# Side-chain replacements in a nanobody against a ZAD domain-containing protein

Target, a ZAD domain-containing protein from Braconidae: MAMNNDDFSFSELCRLCSLKSNNQMQIFDKEGEQRQLLFKIRSCIPSVITKEDALPKNICQKCVYKLDMFYEFRVSCMTTETVLKNYSESLKHLAQSVNSQGVADR

Starting nanobody, numbered sequentially along the chain: QVKLEESGGGLVQAGGSLRLSCAASGSTSSIFMMGWFRQAPGKEREFVADILLRSGIKYYADSVKGRFTIYRDNYKNTVYLQMNSLKPEDTAVYYCNARSYDDPEDYWGQGTQVTVSS

Predicted complex (target, then binder):
Amino acid sequence: MAMNNDDFSFSELCRLCSLKSNNQMQIFDKEGEQRQLLFKIRSCIPSVITKEDALPKNICQKCVYKLDMFYEFRVSCMTTETVLKNYSESLKHLAQSVNSQGVADR
Amino acid sequence: QVKLEESGGGLVQAGGSLRLSCAASGSTSSIFMMGWFRQAPGKEREFVADILLRSGIKYYADSVKGRFTIYRDNYKNTVYLQMNSLKPEDTAVYYCNARSYDDPEDYWGQGTQVTVSS
């Protein structure tokens, strides 16, 4: 892709969607750390992001909100799996209890 | 399809406290975030605080950190903003905000006025 000099700055593109926007959040500064951007990225996206790589280190507000949404959905899925495992165990114990009550000692 | 209803605004002296409430109703099962923004006369709406409803993670604007606390009650779809040590610069209309997995657009309340006199 050819680059030109008209206000282009590769470092100002959003790391997650490649779009320019105002009010982008820096991944590795105080605000990005307080918002836990890197943690959410590592939890939800199979990309490795470091301070030393050659790619942009900022994220637009739309992508910050998407990270929050994806992380919350991930948490929801993990909770659901635990609930379903516990429910499955309860059904197994109920079935065992019914069999014990309905069958003479053997 | 989500409706947000704010309450708790009013007039208070500098240094005082208020608690804002926001109740969500309608199709609320997919809401994953609720929060507060504010807009002072002649200024753009600015972020105040939000809470991620599943994880409980909270975020605050620097201007309110240490003075405001966001939390939710036992009904999950009501959030509160406890505002302590209020300053005249906190004077604004405060809007409740919600995001849902099901809708691309944010939900907004009608706003509640907070006025802090010196």
């Amino acid at each position: 892709m050819a680059m030109n000099n008209d206000d282009f700055s590769f470092s100002e593109l959003c790391r997650l969607c490649s779009l320019k926007s105002n009010n982008q959040m820096q991944i590795f500064d105080k605000e990005g750390e307080q918002r836990q951007l890197l943690f959410k990225i590592r939890s939800c996206i199979p990309s490795v992001i470091t301070k030393e790589d050659a790619l942009p280190k900022n994220i637009c507000q739309k992508c910050v909100y998407k990270l929050d949404m994806f992380y919350e959905f991930r948490v929801s899925c993990m909770t659901t799996e635990t609930v379903l495992k516990n429910y499955s165990e309860s059904l197994k114990h109920l079935a065992q209890s019914v069999n014990s009550q309905g069958v003479a000692d053997r | 399809q989500v409706k947000l209803e704010e309450s708790g605004g009013g007039l208070v002296q500098a240094g005082g406290s208020l608690r804002l409430s926001c109740a969500a109703s309608g199709s609320t099962s997919s809401i994953f975030m609720m929060g507060w923004f504010r807009q002072a006369p002649g200024k753009e709406r600015e972020f105040v605080a939000d809470i991620l409803l599943r994880s409980g993670i909270k975020y605050y604007a620097d201007s309110v950190k240490g003075r405001f606390t966001i939390y939710r009650d036992n009904y999950k779809n009501t959030v509160y903003l406890q505002m302590n040590s209020l300053k005249p610069e906190d004077t604004a209309v405060y809007y409740c905000n919600a995001r849902s997995y099901d809708d691309p657009e944010d939900y907004w309340g009608q706003g509640t006025q907070v006025t802090v006199s010196s």

All structures and effects on binding here are computational predictions, not measurements.

## Step 1

What does S55N do in the binder's CDR2 loop, when the starting reference has no reliable pose or assignable contacts?

Prediction: Binding is reduced. The pose stays uncertain, so contacts cannot explain why.

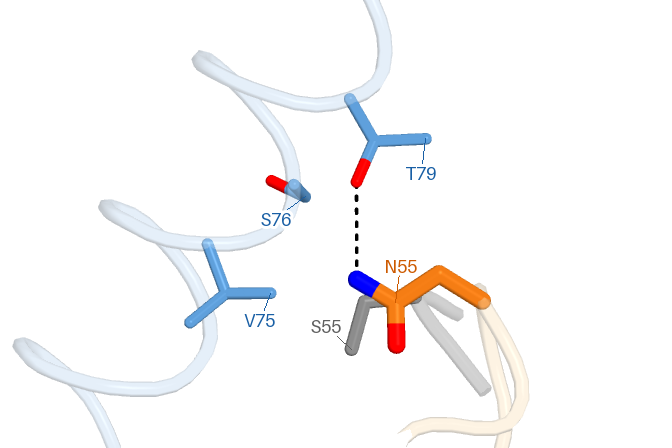
S55N near target Val75, Ser76 and Thr79, with the old binder overlaid on the new pose (old side chain gray, new orange, target blue). Each close-up shows one of several predicted models, with close polar atoms joined by dashes; a bond that most other predictions lack is treated as absent in the text.

## Step 2

What if the same reference takes L52I and S55A in CDR2 and Y101I in CDR3?

Prediction: The trio weakens binding. There is still no dependable pose, and no replacement can be singled out.

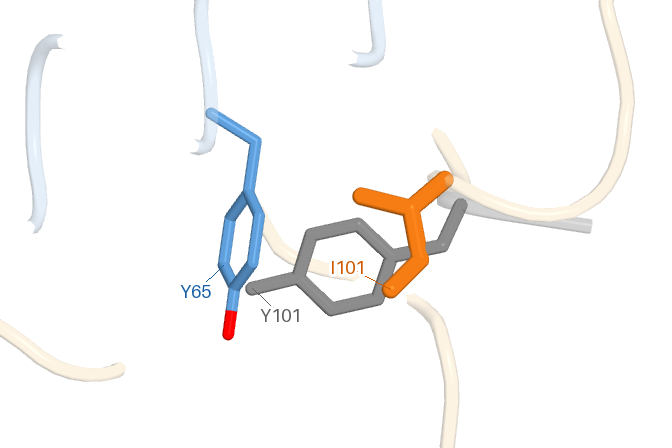
Y101I near target Tyr65, with the old binder overlaid.

## Step 3

How does R54Y fare, exchanging a flexible CDR2 arginine with no assignable contacts for an aromatic ring?

Prediction: Binding is improved, and this becomes the reference. A pose emerges in which binder Tyr54 lies against target Glu72, Val75 and Ser76, its backbone hydrogen-bonding to Glu72. The ring may help settle the loop on this helix.

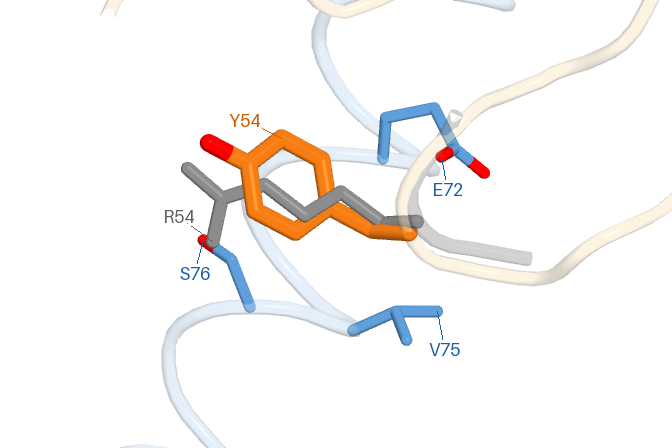
R54Y with target Glu72, Val75 and Ser76.

## Step 4

Binder Leu53 hydrogen-bonds to target Glu72 through its backbone. Binder Tyr101 contacts target Met69 and Phe73, hydrogen-bonding to the latter's backbone, while binder Pro104 grazes target Tyr65. What follows from L53F, Y101F and P104G?

Prediction: The model favors much tighter binding, and all three enter the reference. Binder Phe53 keeps the backbone bond, and Phe101 trades its hydrogen bond for added packing on target Glu72. Binder Gly104 makes no stable contact, and Phe32 leaves target Tyr65. Phenylalanine plausibly suits the nonpolar patch, but the credit cannot be divided.

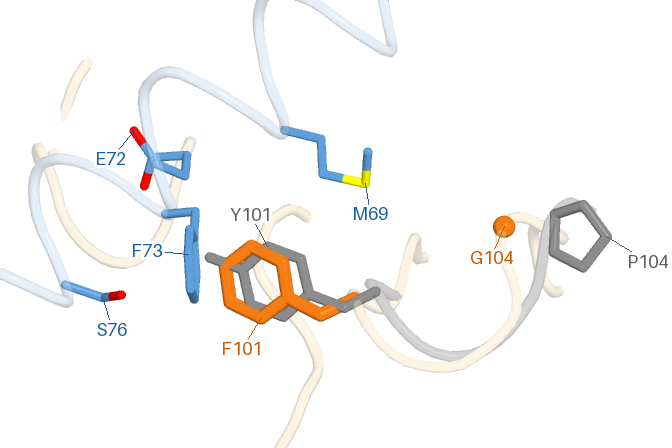
Y101F and P104G with target Met69, Glu72, Phe73 and Ser76.

## Step 5

In CDR2, binder Tyr59 rests on target Gln34, Arg35 and Gln36, hydrogen-bonding to Gln36, Lys40 and the Arg35 backbone. What does Y59Q do?

Prediction: Binding weakens. Binder Gln59 bonds to target Arg35 and Lys40 but packs only on Arg35. Binder Ile57 gains target Tyr71, while Phe32 loses target Asp68 and Asp50 loses its salt bridge to target Arg35. Polar bonds apparently cannot replace the ring's broad coverage.

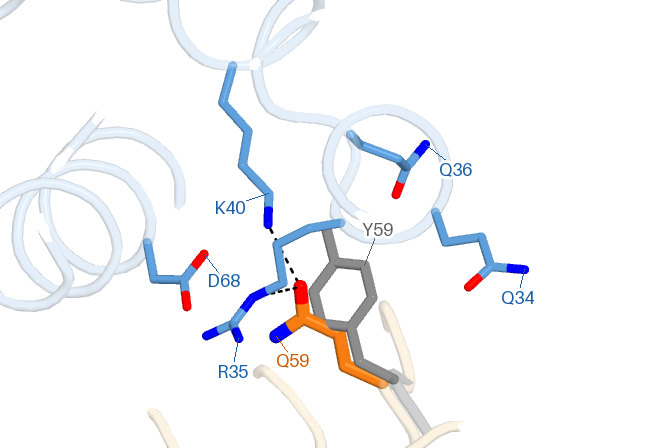
Y59Q with target Gln34, Arg35, Gln36 and Lys40.

## Step 6

Binder Ser55 sits against target Tyr71 and hydrogen-bonds to target Glu72 through both backbone and side chain. What is the effect of S55Y?

Prediction: Binding is sharply reduced, and no reliable pose remains. Tyrosine is probably too long to place its hydroxyl where serine does.

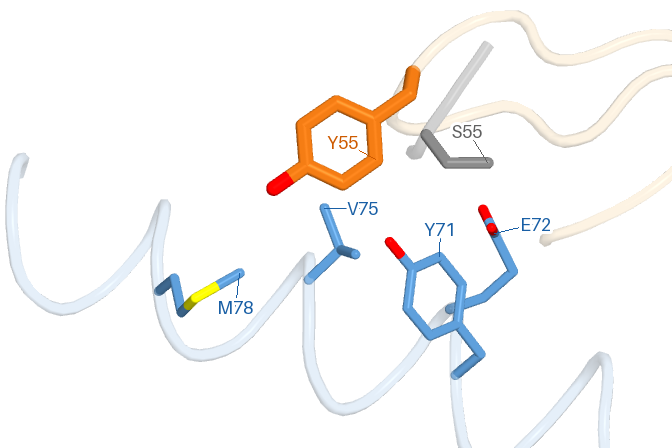
S55Y overlaid on the earlier pose, near target Tyr71, Glu72 and Val75.

## Step 7

What about Y59F, which keeps the binder ring lying on target Gln34, Arg35 and Gln36 but removes its hydroxyl?

Prediction: The design is far less likely to bind, and its pose becomes uncertain. Together with step 5, this suggests the polar site needs both a ring and hydrogen bonding.

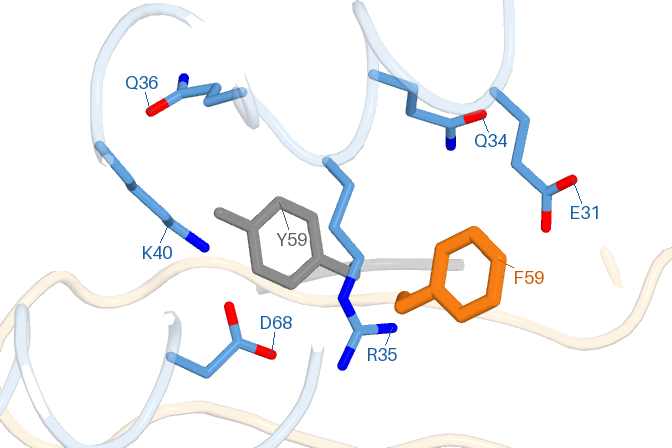
Y59F with target Gln34, Arg35, Gln36 and Lys40.

## Step 8

The backbones of binder Phe53 and Tyr54 bond to target Glu72, and Tyr54 covers target Glu72, Val75 and Ser76. Binder Ile57 brushes target Gln36 and Tyr71. How do F53L, Y54R and I57F fare?

Prediction: Binding is essentially unchanged, and the reference stays. Both backbone bonds survive. Binder Arg54 misses target Ser76 and Tyr59 loses its bond to the target Arg35 backbone, but Phe57 packs against target Gln36, Phe39 and Tyr71. Gains may offset losses, and neither ring at 53 or 54 appears indispensable here.

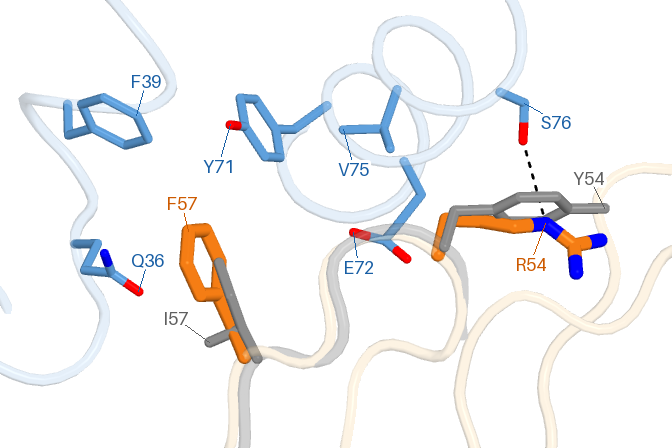
Y54R and I57F with target Gln36, Phe39, Tyr71, Glu72 and Val75.

## Step 9

In CDR1, binder Phe32 lies across target Asp68, Met69 and Glu72. What happens with F32L?

Prediction: Binding drops steeply, leaving no trustworthy pose. Leucine is also hydrophobic, so the ring's size and flat shape probably matter.

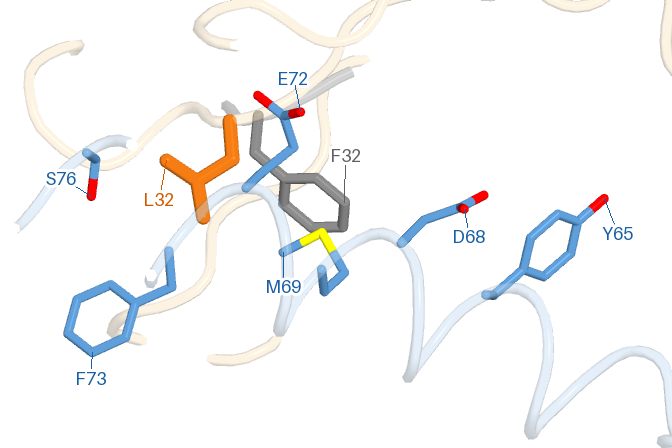
F32L with target Asp68, Met69 and Glu72.

## Step 10

Binder Phe53 engages target Glu72 through a backbone hydrogen bond. What does F53P do?

Prediction: It greatly weakens binding. Binder Pro53 only skims target Glu72, likely because proline has no backbone NH to donate. Binder Tyr59 swaps its hydrogen bonds for one to target Glu31, and closer packing of binder Ile57 on target Gln36 and Tyr71 does not compensate.

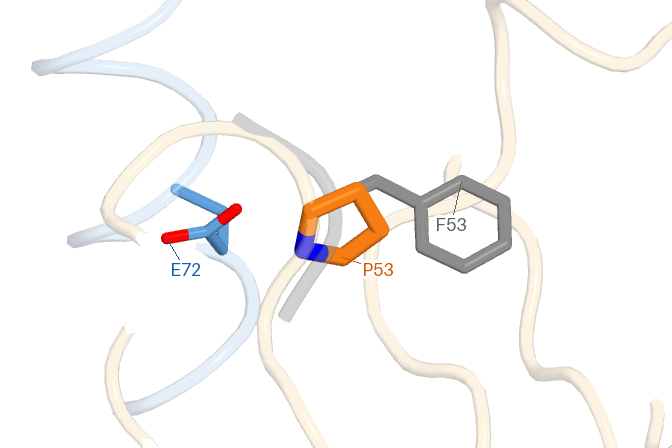
F53P with target Glu72.

## Step 11

Binder Tyr54 covers target Glu72, Val75 and Ser76, Ile57 grazes target Gln36 and Tyr71, and Phe101 rests on target Met69, Glu72 and Phe73. What comes of Y54R, I57V and F101G?

Prediction: The variant binds much more weakly. Binder Arg54 preserves the old contacts, Val57 brushes only target Gln36, and Gly101 hardly reaches target Met69. Losing the ring at 101 is the likeliest cause, though it is not tested alone.

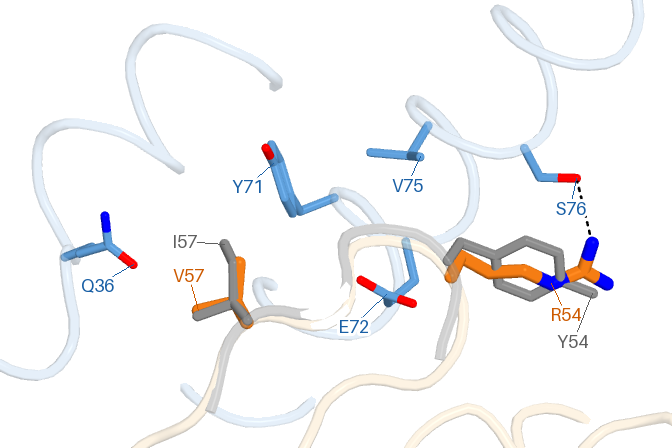
Y54R and I57V with target Gln36, Tyr71, Glu72, Val75 and Ser76.

## Step 12

How does S55D affect the binder, where Ser55 hydrogen-bonds to target Glu72?

Prediction: Binding is greatly reduced, with no dependable pose. Aspartate likely repels the glutamate and cannot supply serine's side-chain hydrogen bond donor.

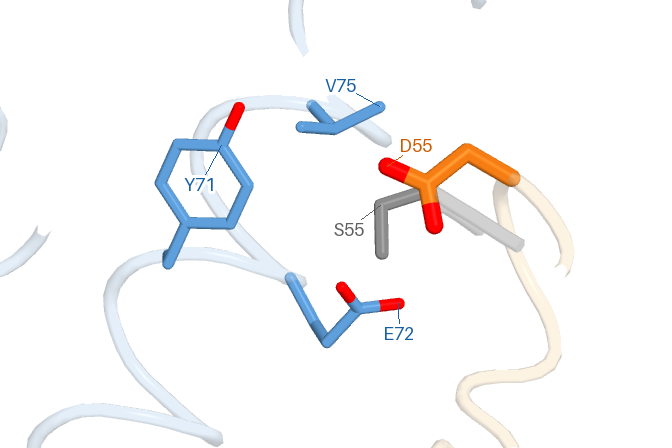
S55D overlaid on the earlier pose, near target Tyr71, Glu72 and Val75.

## Step 13

Binder Leu52 packs against target Asp68 and Glu72, Tyr54 against target Glu72, Val75 and Ser76, and Ile57 lightly meets target Gln36 and Tyr71. What do L52N, Y54H and I57T do together?

Prediction: They make binding far less likely, and the pose is unresolved. These more polar side chains may give up too much packing, but their separate effects are unknown.

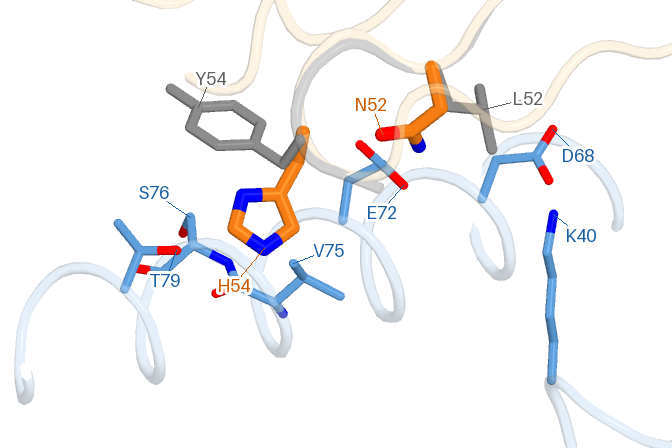
Y54H and L52N overlaid on the earlier pose, near target Asp68, Glu72, Val75 and Ser76.

## Step 14

What if L52F enlarges the binder side chain lying on target Asp68 and Glu72?

Prediction: Binding strengthens, giving a new reference. Binder Phe52 keeps both partners, and Arg99 gains a salt bridge to target Asp68. Binder Phe32 loses packing on target Asp68, Tyr54 loses packing on target Glu72, and Lys65 loses a hydrogen bond to target Gln34. The larger ring may fill the space better and shift its neighbors.

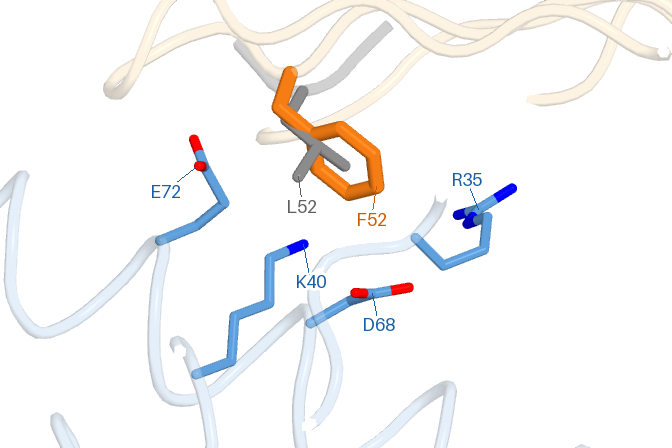
L52F with target Arg35, Lys40, Asp68 and Glu72.

## Step 15

In CDR3, binder Arg99 leans on target Tyr65 and pairs with target Asp68. What does R99V do?

Prediction: Binding is reduced. Binder Val99 makes no lasting target contact, presumably lacking both the reach and the charge.

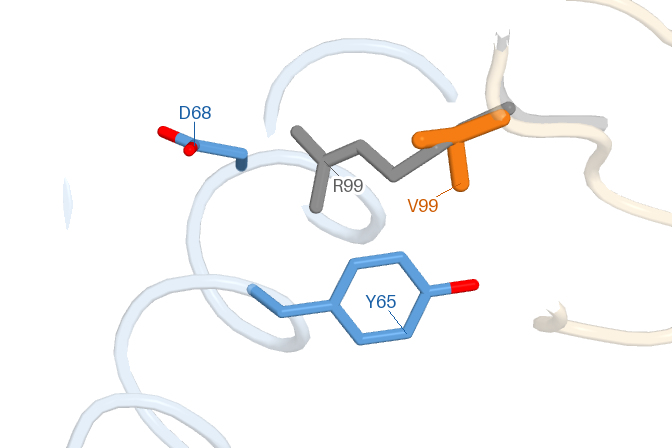
R99V with target Tyr65 and Asp68.

## Step 16

Binder Ser29 in CDR1 has no stable contact with the target. What is the effect of S29F?

Prediction: Binding stays about level, and the reference is kept. Binder Phe29 finds no partner either. The salt bridge from binder Arg99 to target Asp68 disappears, suggesting that this bond alone does not explain steps 14 and 15.

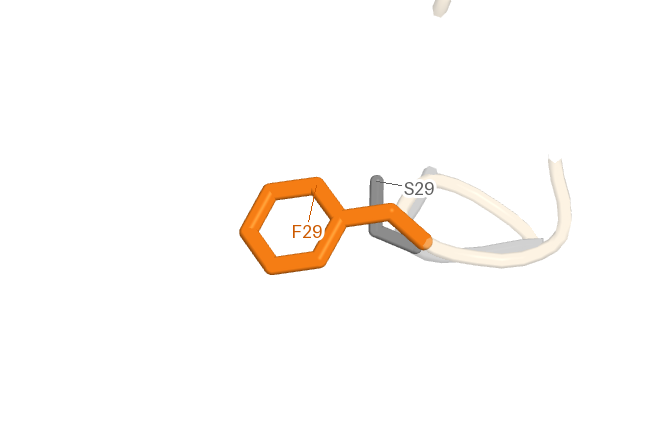
S29F, with no target residue close enough to draw.

## Step 17

Binder Asp50 pairs with target Arg35, Phe53 bonds to target Glu72, and Tyr59 covers target Gln34, Arg35 and Gln36 while bonding to Arg35 and Lys40. What follows from D50W, F53W and Y59W?

Prediction: Binding is much weaker. Binder Trp50 and Trp53 scarcely touch the former partners, and Trp59 packs on target Gln34 and Arg35 without hydrogen bonds. Binder Tyr54 regains packing on target Glu72, but Asp62 loses target Lys30 and Gln34, and Arg99 loses its salt bridge. The combined bulk probably disrupts the polar network.

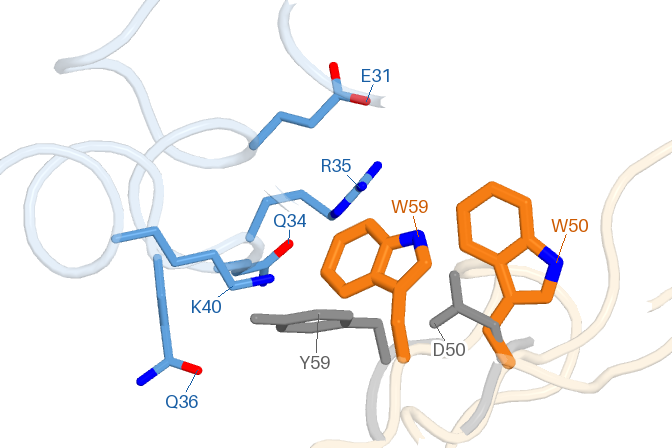
Y59W and D50W with target Gln34, Arg35, Gln36 and Lys40.

## What this target wants from a binder

The best design comes from step 14 and carries L52F, L53F, R54Y, Y101F and P104G. It is predicted to bind far more tightly than the start, with a moderately confident interface.

Final sequence: QVKLEESGGGLVQAGGSLRLSCAASGSTSSIFMMGWFRQAPGKEREFVADIFFYSGIKYYADSVKGRFTIYRDNYKNTVYLQMNSLKPEDTAVYYCNARSFDDGEDYWGQGTQVTVSS

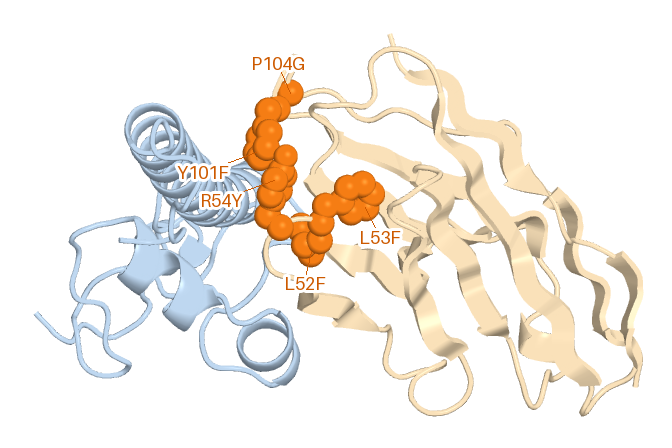
The final complex, with the target pale blue, the binder pale orange and side chains that differ from the start as orange spheres.

The predictions favor a CDR2 loop gripping target Glu72 through the backbone of binder positions 53 to 55 and the small hydroxyl side chain of Ser55. Around it they favor aromatic packing: binder Phe32 and Phe101 by target Met69, Phe52 by target Asp68 and Glu72, and Tyr54 by target Val75 and Ser76, although arginine at 54 is tolerated in one combination.

At the target's polar patch from Gln34 to Lys40, they favor both the ring and the hydroxyl of binder Tyr59. The modelled interface also pairs binder Asp50 with target Arg35, framework Asp62 with target Lys30, and the long binder Arg99 with target Tyr65 and Asp68.

The predictions disfavor proline at binder position 53, bulk or negative charge at 55, smaller side chains at 32 or 99, and probably stripping the ring from 101 or crowding CDR2 with tryptophans.